# Reading an antibody interface one mutation at a time

The target is an acetyltransferase (GNAT) family protein from Bacteria; the sequence may be one domain of it.

Target sequence: MITYRSEKEIDLEVFVDLYRRSTLGERRPVDDLSTMAAMLRHSDVLITAWDGDLLVGLARSLTDYAYVAYLADLAVDAAYQRRGIGRELVRLTRAALAPSCHPHPAGSPESQ

The binder is an antibody Fv, with a heavy and a light variable domain, each numbered sequentially from its first residue.

Starting design: VH: EVKLVESGGGLVQPGGSLKLSCATSGFTFSDDAMYWVRQNSEKRLEWVAFINSDGSEKFYADIVKGRFTISRDNAKNTLYLQMSRLKSEDTAMYYCTRADRRKKFGPFGQGPMDDWGQGTLVTVSA VL: DIQMTQTTSSLSASLGDRVTISCRASQDIEEYLNWYQQKPDGTVKLLIFYTIILNSGVPSRFSGSGSGTDYSLTISNLEQEDIATYFCQQGYSKSLTFGGGTKLEIL

Modelled complex:
């Protein structure tokens, strides 16, 4: 059963490990731990997906909390693809940013 | 650690007035919306009022409109509820609650009530 | 106002059991549904928001489900600390409303 959380912070090692298990691992600086830590620290809205204690997905967004939001990363464990996790993460992110913010997905391989 | 400490409750006669305060710490008060919620002797929870982060928007339950005023002082990290023309049905435990701006799961910017204080008792009795 | 109905006001179960608490809205609330736990000492905690999102620090044995007008809180593998009253609350309208609560006792 997949559970979803809205996180203030998660362990850097857990964060980086998910990126490595996802397609974003090839397009993000996963070996530059200082940059990865800055990315995590500056995440304004962080929605996570879990299978038990295993992080299997996340959506990381930047926002001014008023008008604009930017979906910077959508990461899903490759073994968990095609189970609707990515779609649910996007849905929850949009709900978190209602009523005023307009999220723009930028970190998705499909959108670039 | 988030802390919300309500004060100012007490015994008051019908028609009287009372001002509640909620002192806050452990978070950036000016980032977040706040609520007052009350619980009566039958243990029913009732939302009373909402105020957004800068105080520009306020919503009230119909039963308290025109009698209660929610306000905040962001310089003092304090939330207030001014109650007037009190009635016996206003007798309740009054809770201060916080809505974390990262959890804006509401179409009007109201999120869930993430943190709750311990409450302050208001008794309206002749 | 949107009425929130918890038809079961009191529920008894054993340690290790799975229980489901129901909540019905008088209209579609588009998954803007939150669950709170009130312990016997009066302290209140947010458990779940937007129907399915677990709040920070909430054990994964708690889960939420539902859509439209019908919502549920499920608690699996009941523990002694789960003795509490559980309230649903809609965040869809400006006028927020709570269900009447479901008191859970563990035998």
């Amino acid at each position: 059963m997949i559970t979803y959380r809205s996180e203030k912070e998660i362990d850097l090692e857990v964060f980086v490990d998910l990126y490595r298990r996802s397609t974003l691992g090839e397009r993000r600086p996963v070996d530059d731990l200082s940059t990865m830590a800055a990315m995590l620290r500056h995440s304004d809205v962080l929605i996570t997906a879990w299978d038990g204690d295993l992080l299997v997905g996340l959506a990381r967004s930047l926002t001014d909390y008023a008008y604009v939001a930017y979906l910077a990363d959508l990461a899903v464990d490759a073994a968990y693809q095609r189970r609707g996790i990515g779609r649910e993460l996007v849905r929850l992110t949009r709900a978190a940013l209602a009523p005023s913010c307009h999220p723009h997905p930028a970190g998705s391989p499909e959108s670039q | 650690e988030v802390k919300l400490v309500e004060s100012g409750g007490g015994l008051v006669q019908p028609g009287g007035s009372l001002k509640l305060s909620c002192a806050t710490s452990g978070f950036t008060f000016s980032d977040d919306a706040m609520y007052w919620v009350r619980q009566n002797s039958e243990k029913r929870l009732e939302w009373v009022a909402f105020i957004n982060s800068d105080g520009s928007e306020k919503f009230y339950a119909d039963i308290v409109k025109g009698r209660f005023t929610i306000s905040r002082d962001n310089a003092k990290n304090t939330l207030y509820l001014q109650m007037s023309r009190l009635k016996s049905e206003d007798t309740a435990m009054y809770y201060c609650t916080r809505a974390d701006r990262r959890k804006k799961f509401g179409p009007f910017g109201q999120g869930p009530m993430d943190d709750w204080g311990q409450g302050t008792l208001v008794t309206v009795s002749a | 106002d949107i009425q929130m109905t918890q038809t079961t006001s009191s529920l008894s179960a054993s340690l290790g059991d799975r229980v489901t608490i129901s909540c019905r809205a008088s209209q579609d609330i588009e998954e803007y549904l939150n669950w709170y736990q009130q312990k016997p000492d009066g302290t209140v905690k947010l458990l779940i928001f937007y129907t399915i999102i677990l709040n920070s620090g909430v054990p994964s044995r708690f889960s939420g489900s539902g859509s439209g007008t019908d919502y549920s809180l499920t608690i699996s593998n009941l523990e002694q600390e789960d003795i509490a009253t559980y309230f649903c609350q809609q965040g869809y309208s400006k006028s927020l409303t709570f269900g009447g609560g479901t008191k859970l006792e563990i035998l």

Both the structures and the outcomes below are computed by a prediction model; no experiment has tested them.

In the starting model, two loops do most of the work. Heavy CDR-H3 lies near target Tyr65 and the small residues Ala95 and Ala96: heavy Arg101 and Arg102 lie against Tyr65, heavy Lys104 hydrogen-bonds to its backbone, and heavy Phe105 covers the alanines. Light CDR-L2 runs along target Tyr4, Arg5 and Ser6 and reaches the helix carrying Glu88, Arg91 and Leu92.

Each step changes the parent sequence, meaning the best design so far. Mutations carry forward only when the prediction improves.

## Step 1: heavy phenylalanine 105 to lysine, heavy phenylalanine 108 to valine, light isoleucine 53 to methionine

Heavy Phe105 packs against target Ala95 and Ala96, while heavy Phe108 only grazes Pro99. In CDR-L2, light Ile53 rests on Arg5, Ser6 and Leu92. What happens when all three change together?

Result: Predicted affinity decreases sharply, and the parent sequence stays. The model offers no reliable placement for the new side chains. Lysine would put a positive charge where an aromatic ring met two alanines, a likely poor match, but the three effects cannot be separated.

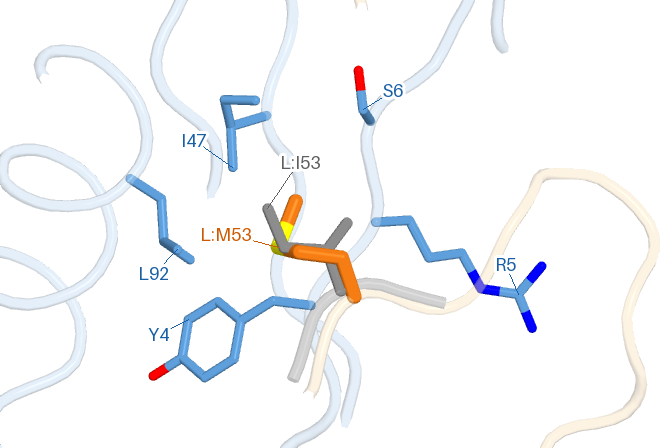
Light isoleucine 53 to methionine, with the old side chain in gray, the new one in orange, and target Tyr4, Arg5, Ser6, Ile47 and Leu92 in blue. Dashes in these pictures mark polar contacts in a single prediction; some don't hold up in repeat predictions, and the text doesn't count them.

## Step 2: heavy lysine 104 to proline

Heavy Lys104, in CDR-H3, hydrogen-bonds to the backbone of target Tyr65. Proline cannot replace that side-chain bond. Is the exchange worth it?

Result: Predicted binding is much stronger, and proline 104 joins the parent sequence. The new residue packs on target Val45 and Ala96, although light Tyr50 loses its hydrogen bond to Arg91. Probably a compact, nonpolar side chain suits these nonpolar neighbors better than a charged one.

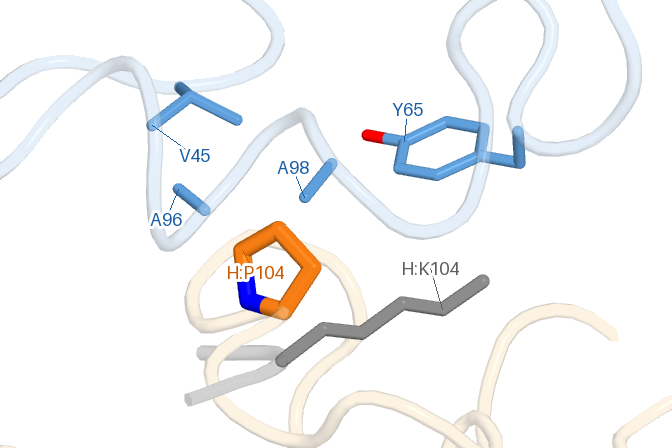
Heavy lysine 104 to proline, with target Val45, Tyr65, Ala96 and Ala98.

## Step 3: heavy proline 107 to glutamate

Further along CDR-H3, heavy Pro107 makes only slight contact with target Pro99. Could an acidic side chain do more here?

Result: The mutation is predicted to be deleterious, so proline stays. Glutamate touches Pro99 just as lightly. One plausible reason is that its charge finds no partner there.

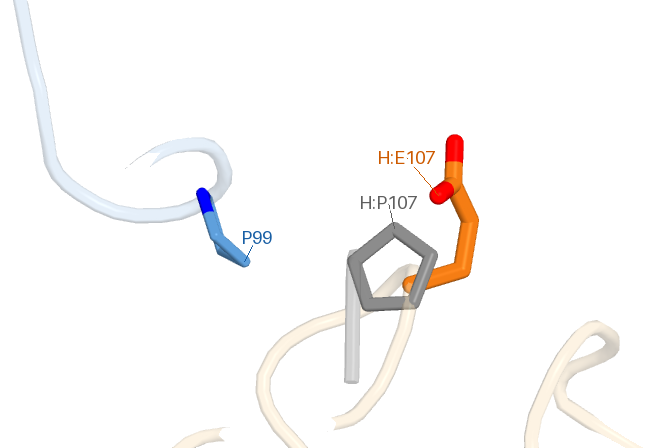
Heavy proline 107 to glutamate, with target Pro99.

## Step 4: light tyrosine 50 to glycine

Light Tyr50, in CDR-L2, lays its ring against target Leu92 and Ala95. Glycine removes the whole side chain. Can the neighbors cover the gap?

Result: They try, but the change is strongly disfavored by the calculation, and tyrosine remains. Glycine hardly meets Leu92. Heavy Phe105 now reaches Leu92, and light Tyr32 packs on Ala95 and bonds to its backbone. These gains apparently do not repay the lost aromatic surface.

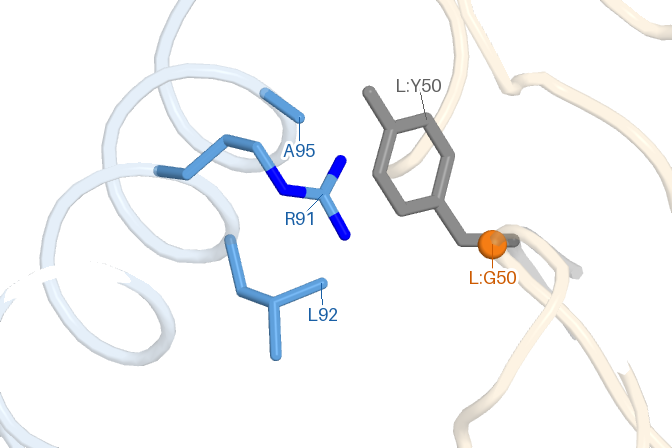
Light tyrosine 50 to glycine, with target Arg91, Leu92 and Ala95.

## Step 5: heavy proline 107 to phenylalanine, light glutamate 31 to phenylalanine, light leucine 54 to serine

Heavy Pro107 grazes target Pro99, and light Glu31, in CDR-L1, grazes Arg91. Light Leu54 does more: it packs on Arg5 and shares backbone hydrogen bonds with Tyr4 and Ser6. Do two added rings make up for a smaller, polar residue at 54?

Result: This trio is predicted to diminish binding greatly, and none of it is kept. No trustworthy pose emerges, so the contacts cannot show which mutation matters most. Losing leucine's nonpolar bulk may contribute.

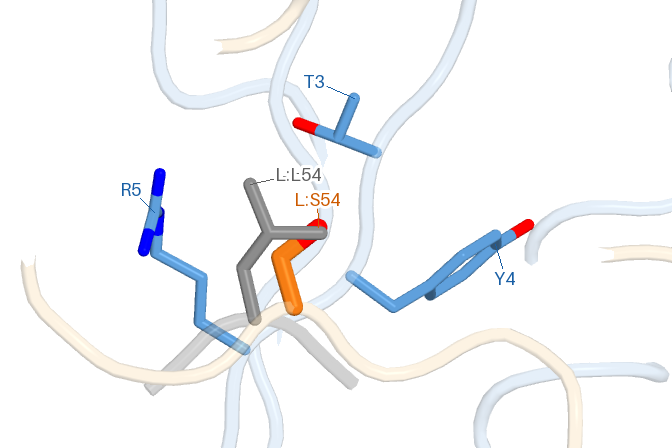
Light leucine 54 to serine, with target Thr3, Tyr4 and Arg5.

## Step 6: light isoleucine 52 to phenylalanine

Light Ile52, in CDR-L2, packs on target Tyr4, Glu88 and Leu92. Would a larger, aromatic side chain fill this place better?

Result: Predicted binding is weaker, and isoleucine is retained. Phenylalanine has only light contact with Tyr4, Glu88, Arg91 and Leu92. Elsewhere, heavy Phe105 reaches Ile47 and light Glu31 forms a salt bridge with Arg91, yet the total still falls. The ring is perhaps too bulky to settle here.

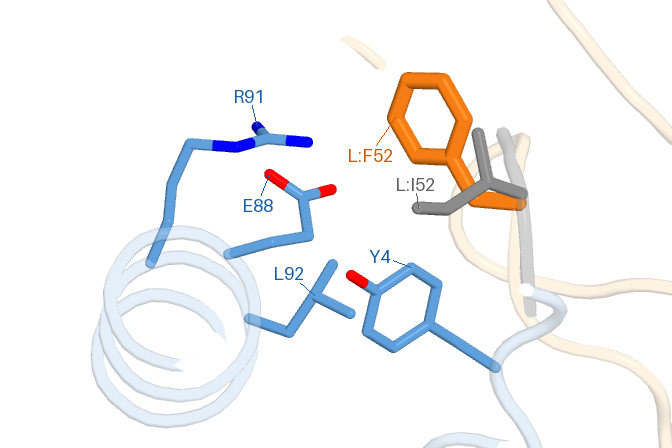
Light isoleucine 52 to phenylalanine, with target Tyr4, Glu88, Arg91 and Leu92.

## Step 7: heavy lysine 103 to asparagine, light tyrosine 32 to valine, light isoleucine 53 to methionine

Heavy Lys103 brushes target Ser6, and light Tyr32 brushes Ala95. Light Ile53 packs on Arg5, Ser6 and Leu92. Does this mixed set improve the fit?

Result: Predicted affinity drops a long way, and the parent sequence is unchanged. Yet many contacts grow: asparagine 103 hydrogen-bonds to Ser6, methionine 53 also reaches Tyr4 and Ile47, heavy Asp100 pairs with Lys8, and the backbone of light Asn55 bonds to Arg5. Valine 32 loses touch with the target. The contact list does not explain so large a fall.

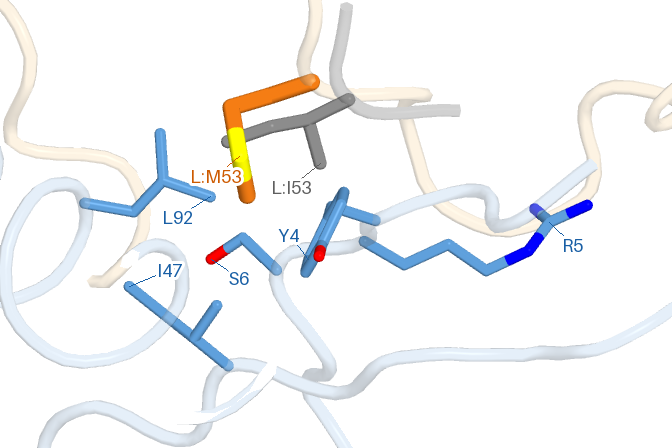
Light isoleucine 53 to methionine, with target Tyr4, Arg5, Ser6, Ile47 and Leu92.

## Step 8: heavy arginine 101 to histidine, light isoleucine 52 to leucine, light leucine 54 to glutamate

Heavy Arg101 packs on target Tyr65. Light Ile52 covers Tyr4, Glu88 and Leu92, while light Leu54 lies on Arg5 and pairs through its backbone with Tyr4 and Ser6. Might glutamate's negative charge be welcome beside Arg5?

Result: The calculation strongly disfavors the set, and all three original residues stay. The predicted pose is too uncertain to show whether any charge pairing forms, or which mutation does the harm.

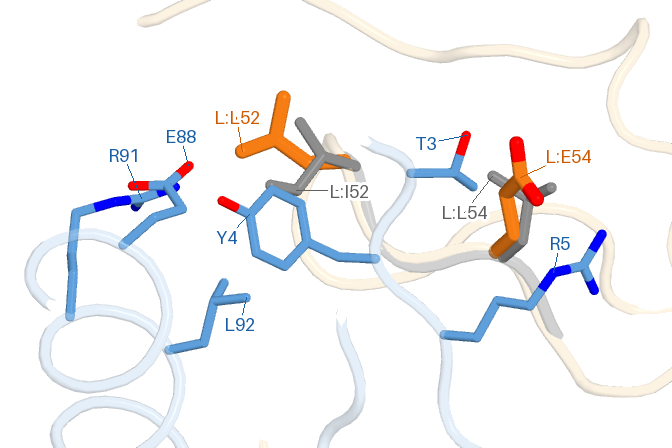
Light leucine 54 to glutamate and light isoleucine 52 to leucine, laid onto the earlier design's pose, with target Thr3, Tyr4, Arg5, Glu88, Arg91 and Leu92.

## Step 9: heavy arginine 102 to histidine, heavy phenylalanine 105 to tryptophan, light serine 56 to glycine

Heavy Arg102 hydrogen-bonds to the backbone of target Lys8, and heavy Phe105 packs on Ala95 and Ala96. Light Ser56 lightly touches Ser6, Glu7 and Lys8. What does a larger ring at 105 bring, alongside two smaller residues?

Result: The combination is predicted to boost binding, and all three mutations enter the parent sequence. Tryptophan 105 spreads over Ser6, Val45, Ile47, Ala95 and Ala96 and bonds to the backbone of Leu92. Histidine 102 bonds to Tyr65 and to the backbone of Asp44, while glycine 56 makes only faint contact. Tryptophan's broader aromatic surface is a likely contributor, but the credit is shared.

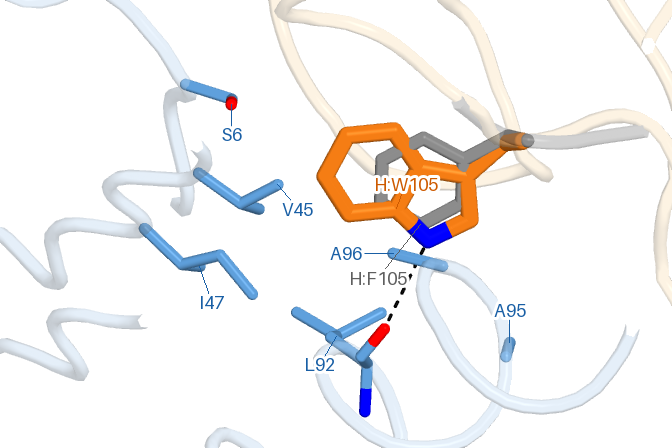
Heavy phenylalanine 105 to tryptophan, with target Ser6, Val45, Ile47, Leu92, Ala95 and Ala96.

## Step 10: light isoleucine 52 to valine

Light Ile52 still packs on target Tyr4, Glu88 and Leu92. Valine keeps the branched, nonpolar character but is one carbon shorter. Is that close enough?

Result: Predicted binding is far weaker, and isoleucine stays. Valine holds only Leu92. Heavy proline 104 and tryptophan 105 also lose Val45, while heavy Asp100 gains a salt bridge with Lys8. The shorter side chain probably leaves part of the surface uncovered.

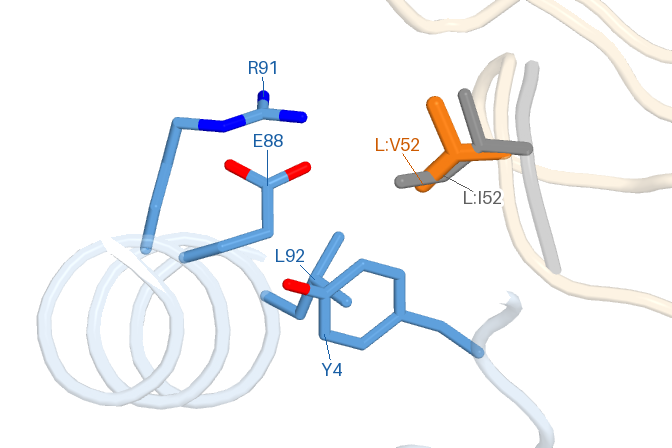
Light isoleucine 52 to valine, with target Tyr4, Glu88, Arg91 and Leu92.

## Step 11: heavy aspartate 114 to serine

Heavy Asp114 lies at the far end of CDR-H3 and has no steady contact with the target. Can a mutation here matter at all?

Result: It is predicted to be beneficial, and serine 114 is carried forward. Serine does not touch the target either. Heavy Lys103 gains a salt bridge with target Glu7, but how position 114 would cause this is not visible in the contacts.

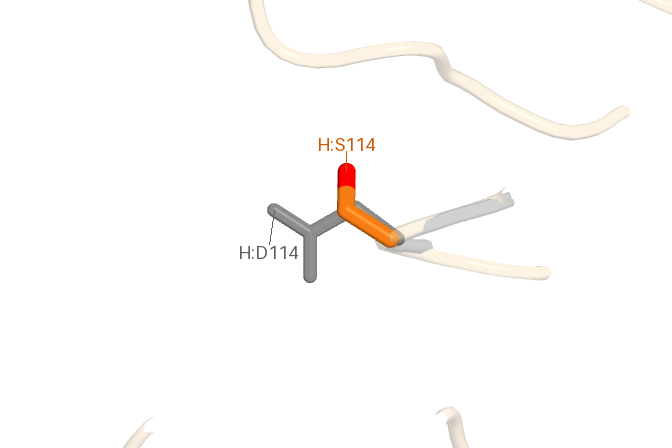
Heavy aspartate 114 to serine, with no target residue close enough to be drawn.

## Step 12: heavy proline 107 to leucine, light phenylalanine 49 to tryptophan, light leucine 54 to glycine

Heavy Pro107 barely meets target Pro99. Light Phe49, a framework residue beside CDR-L2, packs on Ser6, and light Leu54 packs on Arg5 while bonding to Tyr4 backbone to backbone. Can larger side chains at 107 and 49 offset glycine at 54?

Result: Predicted affinity decreases severely, and the parent sequence stands. No dependable pose is available to divide the blame, though glycine does remove all of leucine's nonpolar side chain.

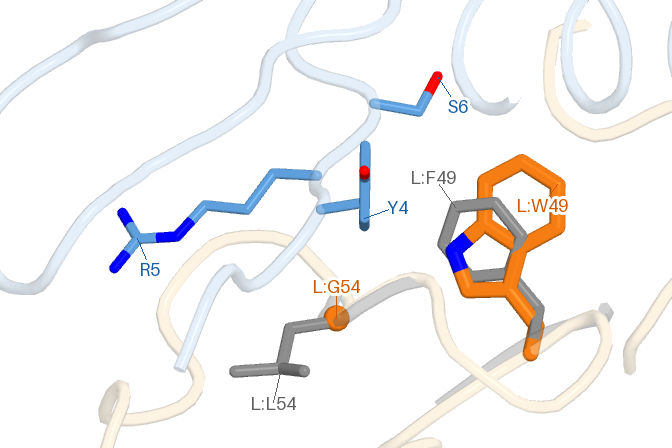
Light leucine 54 to glycine and light phenylalanine 49 to tryptophan, with target Tyr4, Arg5 and Ser6.

## Step 13: heavy aspartate 31 to asparagine, heavy histidine 102 to arginine, light glycine 56 to serine

Heavy Asp31, in CDR-H1, has no steady target contact. Heavy His102 packs on target Lys8 and Asp44 and bonds to the backbone of Asp44; the backbone of light Gly56 bonds to Glu7. Two of these mutations restore starting residues. Does the interface tolerate them?

Result: The set is predicted to be deleterious, and none is adopted. Arginine 102 only skims Ser6 and Tyr65, and heavy Lys103 loses its salt bridge with Glu7, although serine 56 still bonds to Glu7. Arginine's positive charge near Lys8 may be unhelpful, but the mutations are not tested separately.

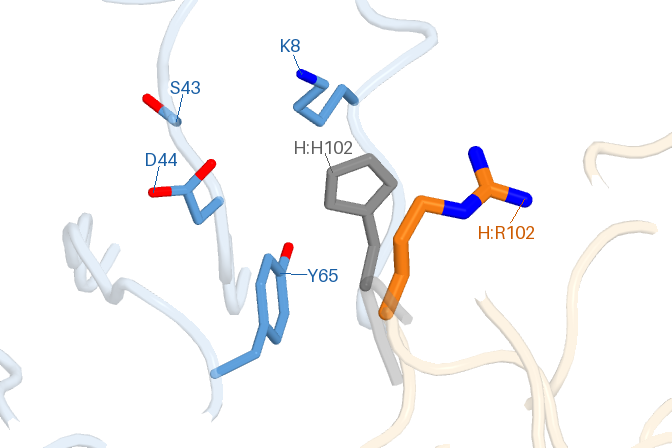
Heavy histidine 102 to arginine, with target Lys8, Ser43, Asp44 and Tyr65.

## Step 14: heavy arginine 101 to serine, light glutamate 31 to leucine, light tyrosine 50 to phenylalanine

Heavy Arg101 packs on target Tyr65, and light Glu31 lightly touches Arg91. Light Tyr50 packs on Leu92 and Ala95 and hydrogen-bonds to Arg91. Phenylalanine keeps the ring but drops the hydroxyl. Is the ring enough?

Result: Predicted binding is much weaker for the trio, and the parent sequence remains. Without a confident pose, the question about the ring stays open. Losing polar or charged groups near Arg91 may add to the cost.

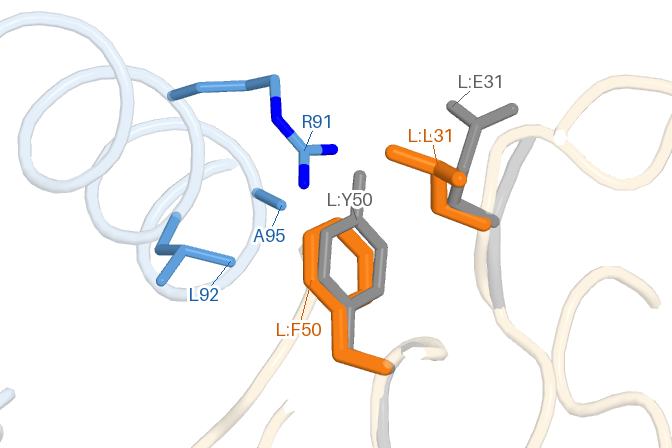
Light tyrosine 50 to phenylalanine and light glutamate 31 to leucine, laid onto the earlier design's pose, with target Arg91, Leu92 and Ala95.

## Step 15: light isoleucine 52 to asparagine, light isoleucine 53 to valine, light glycine 56 to asparagine

Light Ile52 packs on target Tyr4, Glu88 and Leu92, light Ile53 on Arg5 and Leu92, and the backbone of light Gly56 bonds to Glu7. Can a polar residue at 52 trade packing for hydrogen bonding?

Result: It makes the trade, but the set is heavily disfavored by the calculation and is dropped. Asparagine 52 bonds to Glu88 without the former packing. Valine 53 keeps its contacts and adds Ser6, whereas asparagine 56 touches its neighbors only weakly. Lost nonpolar cover at 52 is a reasonable suspect, not an isolated cause.

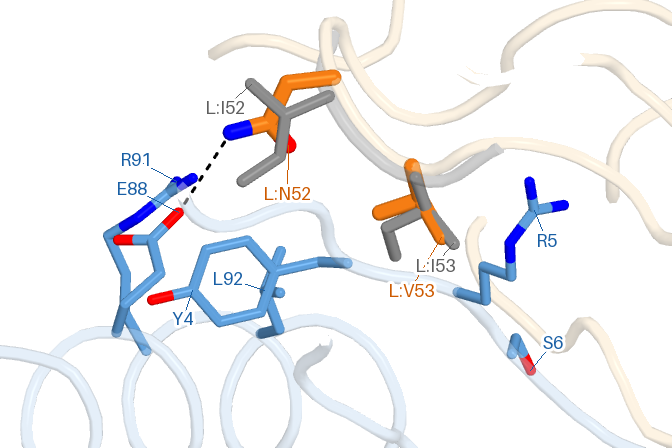
Light isoleucine 53 to valine and light isoleucine 52 to asparagine, with target Tyr4, Arg5, Ser6, Glu88, Arg91 and Leu92.

## Step 16: light isoleucine 53 to methionine

Light Ile53 packs on target Arg5 and Leu92. Methionine is also nonpolar, but longer and more flexible. What does it do alone?

Result: Predicted affinity falls steeply, and isoleucine is kept. Methionine actually touches more: Tyr4, Arg5, Ser6, Ile47 and Leu92. Heavy His102 also gains a backbone bond to Ser6. The contacts therefore do not explain the loss; the cost of holding a flexible chain still is one possibility.

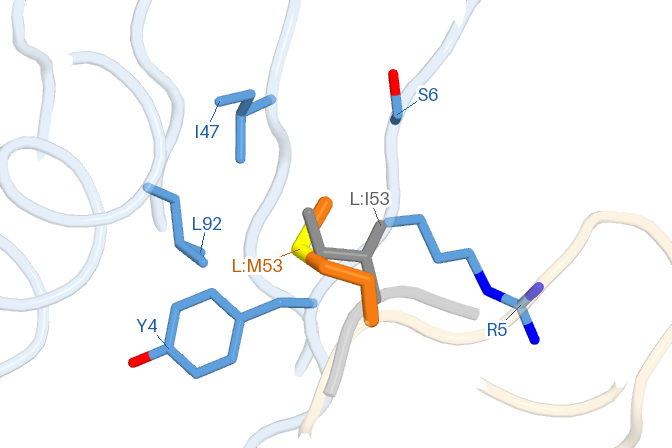
Light isoleucine 53 to methionine, with target Tyr4, Arg5, Ser6, Ile47 and Leu92.

## The final design

The best design is the parent sequence left by step 11. It carries heavy histidine 102, proline 104, tryptophan 105 and serine 114, plus light glycine 56, and its predicted binding is far stronger than the starting design's.

Final design: VH: EVKLVESGGGLVQPGGSLKLSCATSGFTFSDDAMYWVRQNSEKRLEWVAFINSDGSEKFYADIVKGRFTISRDNAKNTLYLQMSRLKSEDTAMYYCTRADRHKPWGPFGQGPMSDWGQGTLVTVSA VL: DIQMTQTTSSLSASLGDRVTISCRASQDIEEYLNWYQQKPDGTVKLLIFYTIILNGGVPSRFSGSGSGTDYSLTISNLEQEDIATYFCQQGYSKSLTFGGGTKLEIL

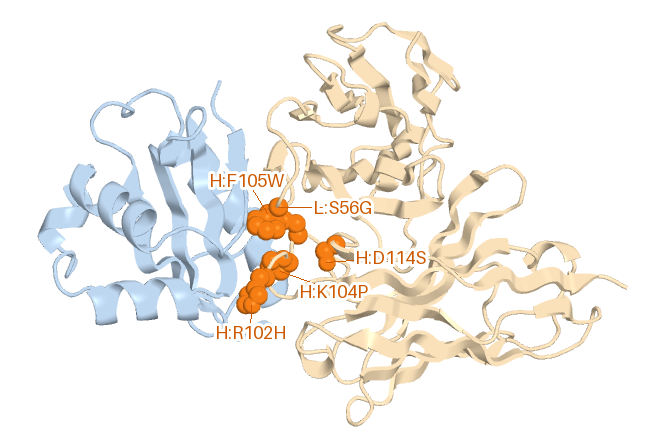
The whole final complex, with the target in pale blue, the binder in pale orange, and the side chains that differ from the start as orange spheres.

## What this target wants from a binder

The predictions favor a nonpolar CDR-H3 tip over target Val45, Ile47, Ala95 and Ala96. Proline at heavy 104 has the clearest support, having been tested alone. A broad aromatic residue at heavy 105 also looks favorable, though tryptophan arrived with other mutations; lysine there belonged to a failed set. Around this tip, histidine at heavy 102 and lysine at heavy 103 can meet Asp44 and Glu7, but their separate value is unproven.

In CDR-L2, the predictions favor keeping isoleucine at light 52: phenylalanine and valine each fail alone, which points to a narrow size preference. Isoleucine is also preferred over methionine at light 53, even though methionine makes more contacts. Light Tyr50 should keep its side chain, since glycine alone is very costly; whether its hydroxyl is essential remains unsettled. Leucine at light 54 is the cautious choice, because serine, glutamate and glycine all appear only in failed combinations.

Avoid glutamate at heavy 107, and do not judge a mutation by its contact count alone. Serine at heavy 114 is predicted to help without touching the target, a reminder that a contact list tells only part of the story.